# A helical minibinder against lipid A 3-O-deacylase

The starting design is a 64-residue minibinder that lays two helices across the strands and loops of lipid A 3-O-deacylase from Parvularculaceae. All structures and binding effects described here are computed, not measured.

Target sequence: MKKLTLSLAGAAAAIALGGTASAGELRLGMAMHDFEVNMDDRRESGVNFQPQYVWNSPDFLRILASPRPYVIASINSDQETNFVGGGVLWKKNFWDTAYFWEIDTGIVYQDGRTDLPPPDQPVERQRVLDTEITFGSETQFHFVSGLGMAVTEEWDVQLFFEHLSHGQIFGDSDKNEGVENIGIKFGYKFD

Starting design: DIVIAAVFFFFLYSQIADFESFRRRHGDGDDDDGRRRIERREQKLYIFLGLEVILFLLFLASNR

Here is the predicted structure of the unmutated complex.
Amino acid sequence: MKKLTLSLAGAAAAIALGGTASAGELRLGMAMHDFEVNMDDRRESGVNFQPQYVWNSPDFLRILASPRPYVIASINSDQETNFVGGGVLWKKNFWDTAYFWEIDTGIVYQDGRTDLPPPDQPVERQRVLDTEITFGSETQFHFVSGLGMAVTEEWDVQLFFEHLSHGQIFGDSDKNEGVENIGIKFGYKFD
Amino acid sequence: DIVIAAVFFFFLYSQIADFESFRRRHGDGDDDDGRRRIERREQKLYIFLGLEVILFLLFLASNR
């Protein structure tokens, strides 16, 4: 396990304190890590367990279309890549139905590999290219697109696609491979 | 809606940029297995970009 363990403990504490301090939404998600069309192409394995807490939108964010702040942690079952961070999200129902689209945007710190081994280690370099994602930066943008539905007034469920990328902002353009995760998450609204 | 569209467009851009980085890094071998991996990852990119564009268009239609 990389150095993210203390950060995960801090993120869990922040999520718990945020939940007890204000009305919002607690979410628990489970995602296939490093989703690929052909499963043999996956470089990293496991399932990500993802607690997420979402606040109601504060009034000063009305100019940004009232996004809801969130914090999230992701813990990989095979200890491949974990991350923790936060951002804002927009959740919009389609017309007057219970179905909604959500888009999340934020910044996370991840504990995966950031660089390839040097060129004078060609065997190890090839092993890393085959079996690890090289993110190019510990800091990544966090993006989610979710399609879901309200099951009750308090519960919802969504299928989501999650992408981490340094966006060519936190690192070099040739060192960012990113990760794509697909999963399901359940949310419970506190009132 | 301009803010949501800007975030969505940057989300799409990041996926495209990451695929290009993957292709540059994994295309140097230029063997059949490497080329097919790149093609499969490109297919994944187009499928997800297409689905995300459809969802964005539905969002716009829902906001009329």

The start of helix 1 and the end of helix 2 cover a largely hydrophobic target surface that includes Trp90, Trp101 and Phe143. Nearer the turn between them, the helices meet polar target loops around Glu36 and Asn176. Each new design is compared with the working design, the best so far, and its edits are kept only if it ranks higher.

## Helix 1, from the target's strands to its loops

F22L leaves the ranking about where it was. The binder's Phe22 rests against target Arg43, whereas leucine leans on target Glu177, so the aromatic ring appears dispensable.

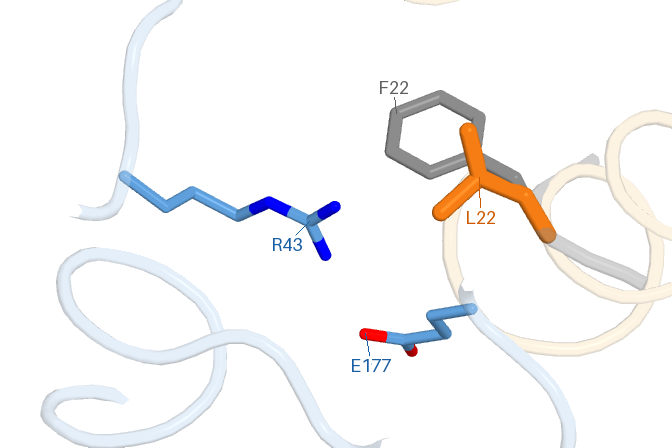
F22L beside target Arg43 and Glu177, with the old side chain gray, the new one orange and target residues blue. In every panel, a dashed line is a polar contact in that particular model; the text follows the consensus of the predictions, so the two can differ.

Together, R25V and L55M are predicted to be harmless. The binder's Arg25 reaches along target Leu116 and Lys175, hydrogen-bonds to the Asp174 backbone and pairs with Glu177; the short valine only grazes this area. Methionine keeps leucine's contacts with target Trp101 and Leu147. Arginine's many interactions may bring little net benefit.

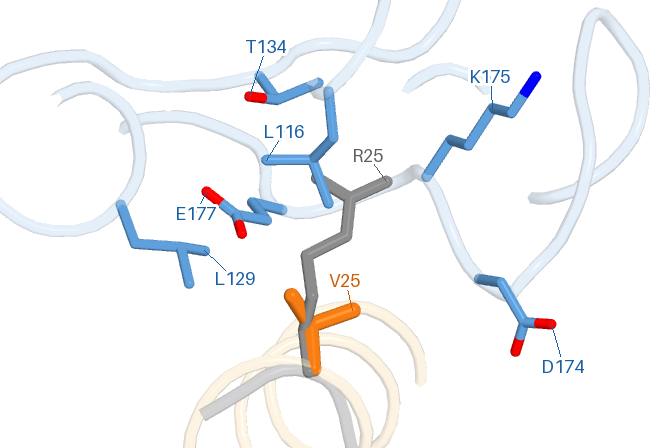
R25V among target Leu116, Asp174, Lys175 and Glu177.

The design with F11Q and D18S ranks about level. Of the patch under binder Phe11, glutamine retains only target Phe143. Serine at 18 hydrogen-bonds to target Ser165 and the Asn176 backbone, while binder Ser14 takes over aspartate's bond to target His163. A loss at one position could be masking a gain at the other.

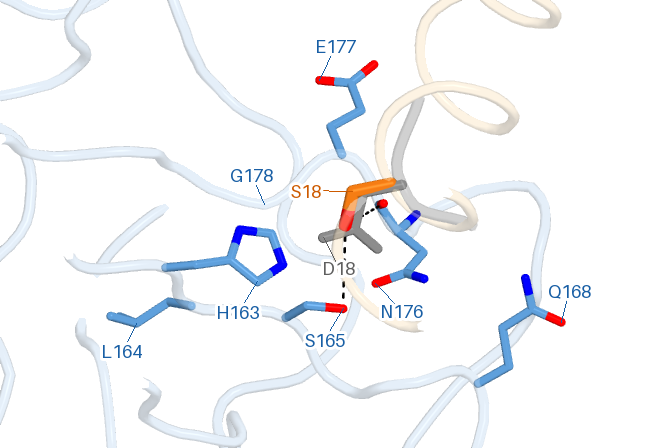
D18S near target His163, Ser165 and Asn176.

S21E with R40A makes no appreciable difference. Glutamate lies along target residues 174 to 176 without serine's hydrogen bonds to their loop's backbone. Alanine gives up a salt bridge to target Asp41, but binder Arg36 forms one instead, which may compensate.

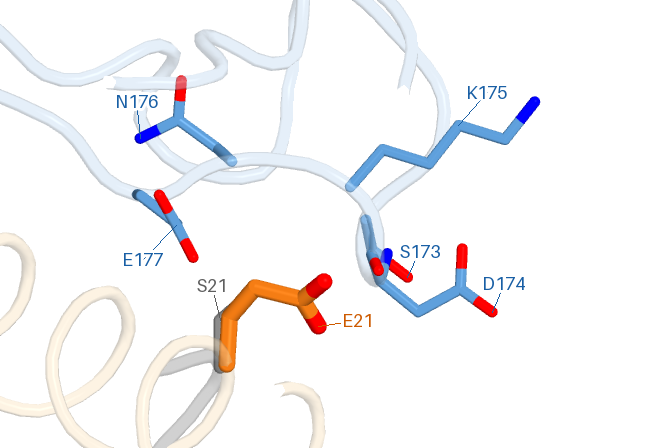
S21E along the target loop from Ser173 to Glu177.

Combining D18S with A61K gives a predicted gain, and both enter the working design. Serine hydrogen-bonds to the backbone of target Asn176, dropping aspartate's bonds to His163 and Ser165 but also removing a negative charge near target Glu180. Binder position 61 only brushes target Trp95, before and after. Relief of repulsion is a plausible explanation, although neither edit is tested alone.

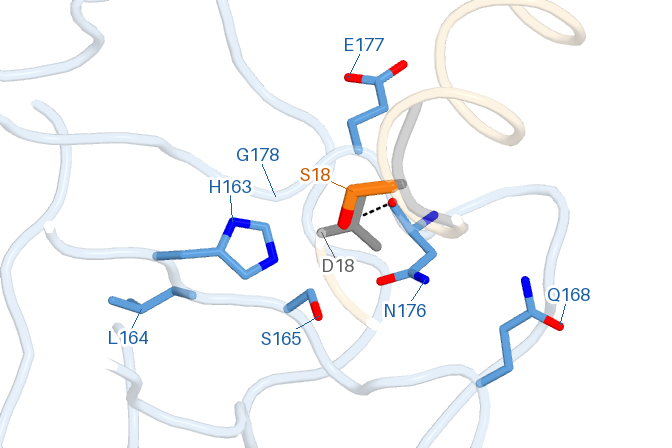
D18S with target His163, Ser165, Asn176 and Gly178.

F11R ranks lower. The binder's phenylalanine spreads over target Ile103, Phe143, Val144, Ser145, Phe161 and His163, and arginine keeps only the phenylalanines among these. Poorer packing and a charge on a largely nonpolar surface probably both cost something. The earlier glutamine was uncharged and may have been cushioned by D18S.

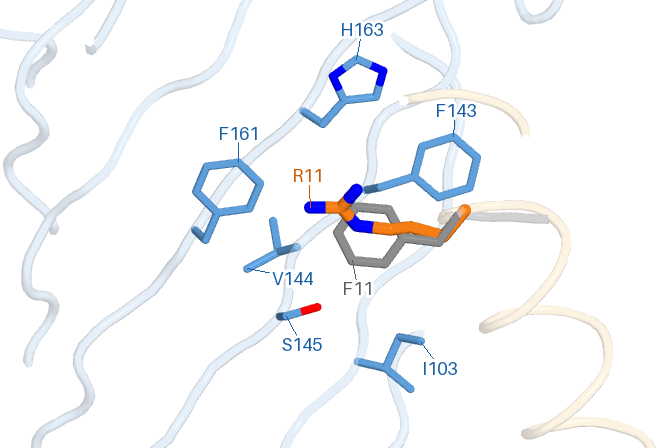
F11R over target Ile103, Phe143, Phe161 and His163.

## Both helices and the acidic loops

R41K and F48M are predicted to be helpful as a pair, and both are carried forward. Lysine keeps the salt bridge to target Glu36 and stays near the positive Arg43, but loses arginine's links to target Glu180 and the Glu177 backbone. Methionine still meets target Phe161, though no longer Phe35 or Ile182. Binder Ser18 and Arg37 gain hydrogen bonds to the target backbone, yet the contacts do not clearly explain the result or say which edit is responsible.

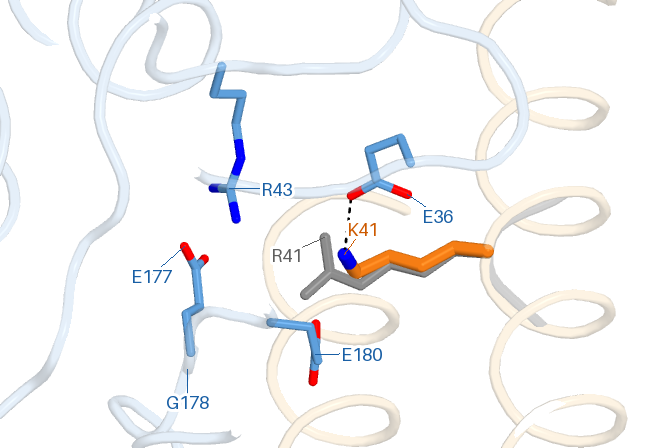
R41K among target Glu36, Arg43, Glu177 and Glu180.

D1A with R24K brings a predicted loss. The binder's Asp1 has only a glancing contact with target Ala65 to give up. Its Arg24 hydrogen-bonds to the backbone of target Ser173, while lysine finds no lasting partner. That bond could matter, though the edits are not separated and it also disappeared without penalty under S21E and R40A.

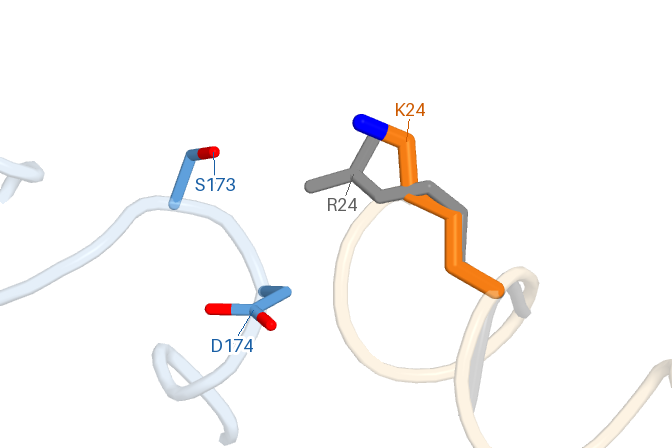
R24K next to target Ser173 and Asp174.

With R25L the design ranks higher and becomes the working design. Leucine gives up the hydrogen bond to the backbone of target Asp174 and settles against Leu116 and Glu177. It may fill this space without the cost of stripping water from a charged group, whereas the valine tried earlier seems too short to fill it.

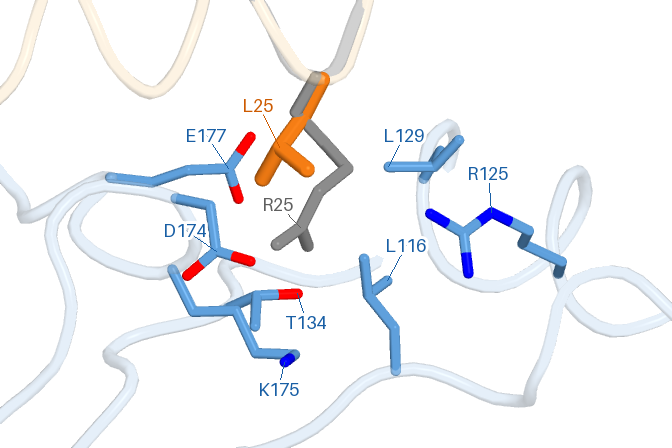
R25L among target Leu116, Leu129, Asp174 and Glu177.

The pairing of K44R and S62R is predicted to be harmful. The binder's Lys44 bridges target Glu36 and Glu180, but arginine pairs only with Glu180. At 62, arginine abandons serine's contacts with target Phe94 and Trp95 and brings a positive charge near target Lys92. Either change could account for the loss.

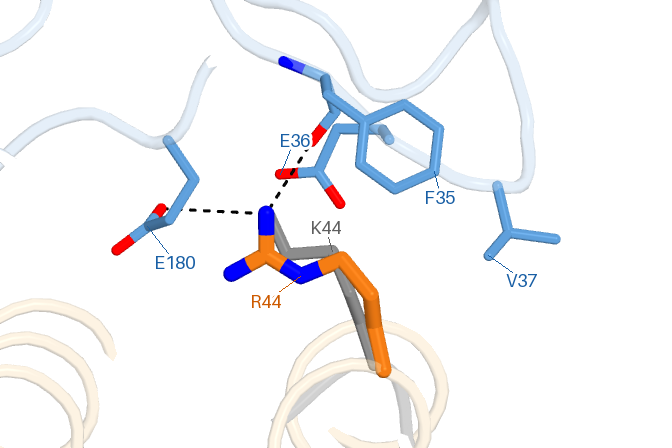
K44R with target Phe35, Glu36, Val37 and Glu180.

R37L ranks alongside the working design. Leucine stays against target Asp41 without arginine's salt bridge, suggesting that this ion pair adds little. Binder Leu25 also slips off target Leu116 at no evident cost.

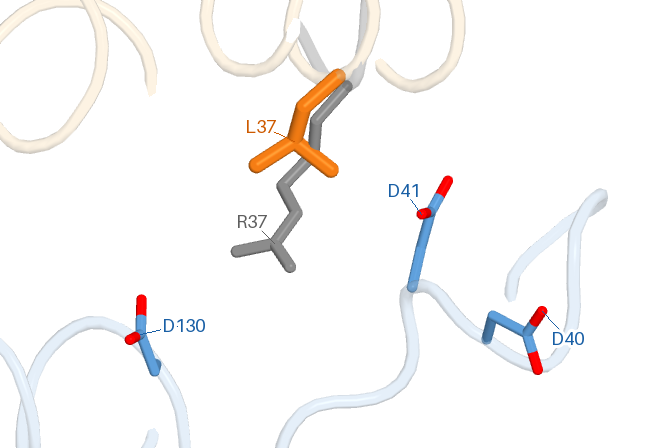
R37L near target Asp40, Asp41 and Asp130.

A design carrying F11L and K44I ranks lower. Leucine holds target Phe143 and His163 but misses Val144, Ser145 and Phe161. Isoleucine touches only target Val37, losing lysine's salt bridges and its hydrogen bond to the Phe35 backbone. The effects cannot be separated, but they fit a preference for a broad ring at 11 and a well-placed positive charge at 44.

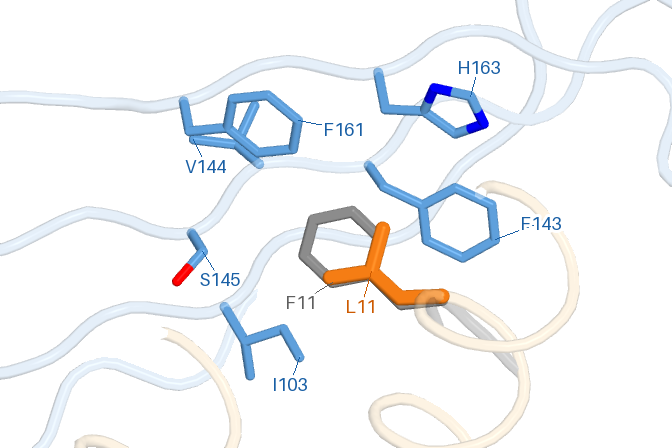
F11L over target Phe143, Ser145, Phe161 and His163.

## The binder's connecting loop and the start of helix 2

G29S and D33R together are predicted to be harmless. Neither position makes a persistent contact with the target, before or after.

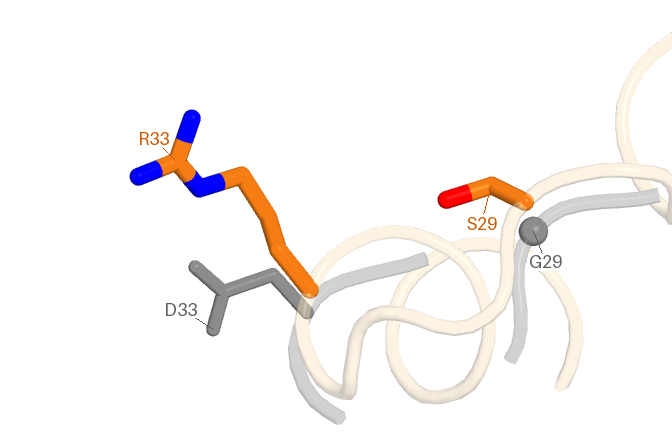
G29S and D33R, with no target residue near enough to draw.

For D31R with D33R, the ranking holds about steady. Both aspartates stand clear of the target, and of the new arginines only Arg31 skims it, at target Gln126. Even this sizeable shift in charge seems to matter little so far from the interface.

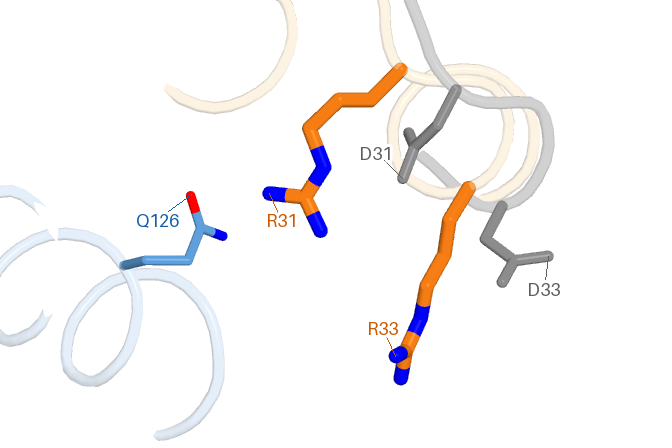
D31R and D33R with target Gln126.

D31R alone gives neither a predicted gain nor a loss. Like the aspartate it replaces, arginine has no settled partner on the target.

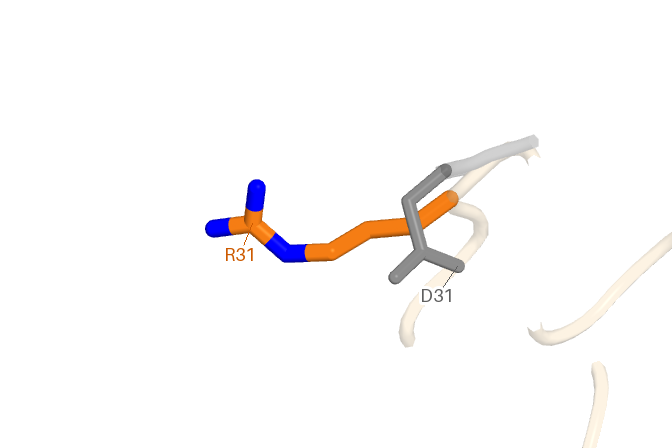
D31R, with no target residue close enough to show.

D33R by itself ranks about the same as the working design. Arginine just reaches target Asp130, which aspartate did not, but forms no salt bridge.

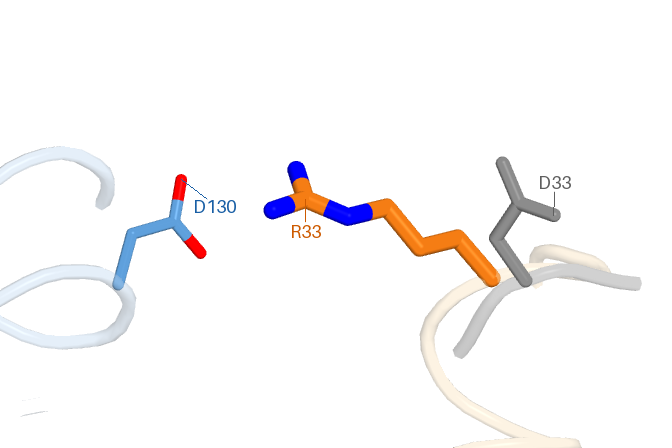
D33R with target Asp130.

## The interface as a whole

The best design overall carries D18S, R25L, R41K, F48M and A61K. It ranks far higher than the start, and its interface is predicted with confidence.

Final design: DIVIAAVFFFFLYSQIASFESFRRLHGDGDDDDGRRRIERKEQKLYIMLGLEVILFLLFLKSNR

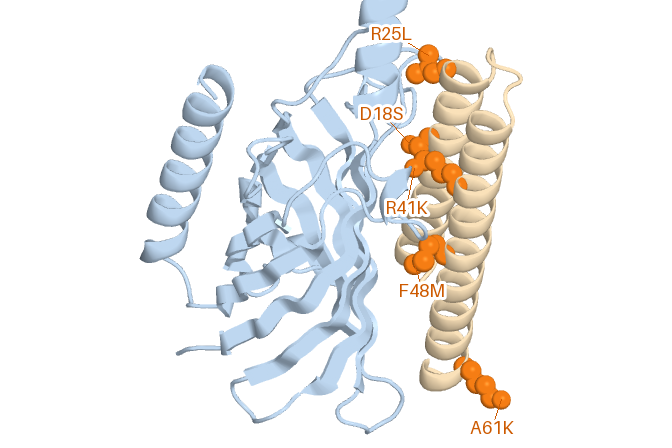
The final complex, with the target pale blue, the binder pale orange and the side chains that differ from the start as orange spheres.

The predictions favor a binder that covers the target's strands with hydrophobic side chains. Phenylalanine at 11, spanning target Phe143, Phe161 and His163, is the best-supported case. Binder Val3, Ile4, Val7, Phe8, Leu55, Phe56 and Phe59 cover the region around target Trp90 and Trp101, although their importance is inferred from the modelled contacts alone.

Along the target loop around Asn176, the favored combination is a small, neutral hydrogen-bonding residue at binder position 18, arginine at 24 and leucine at 25. On helix 2 it is lysine at 41 and 44, both facing target Glu36 and the latter also Glu180, with methionine at 48 and serine at 62. Of these choices, only leucine at 25 is supported by an edit made alone.

The predictions argue against arginine at binder position 11 and, more tentatively, against an acid at 18, a nonpolar residue at 44 or a bulky positive one at 62. Positions 22, 37 and 40 tolerate the nonpolar replacements tried, and reversing charges around the connecting loop offers no predicted benefit.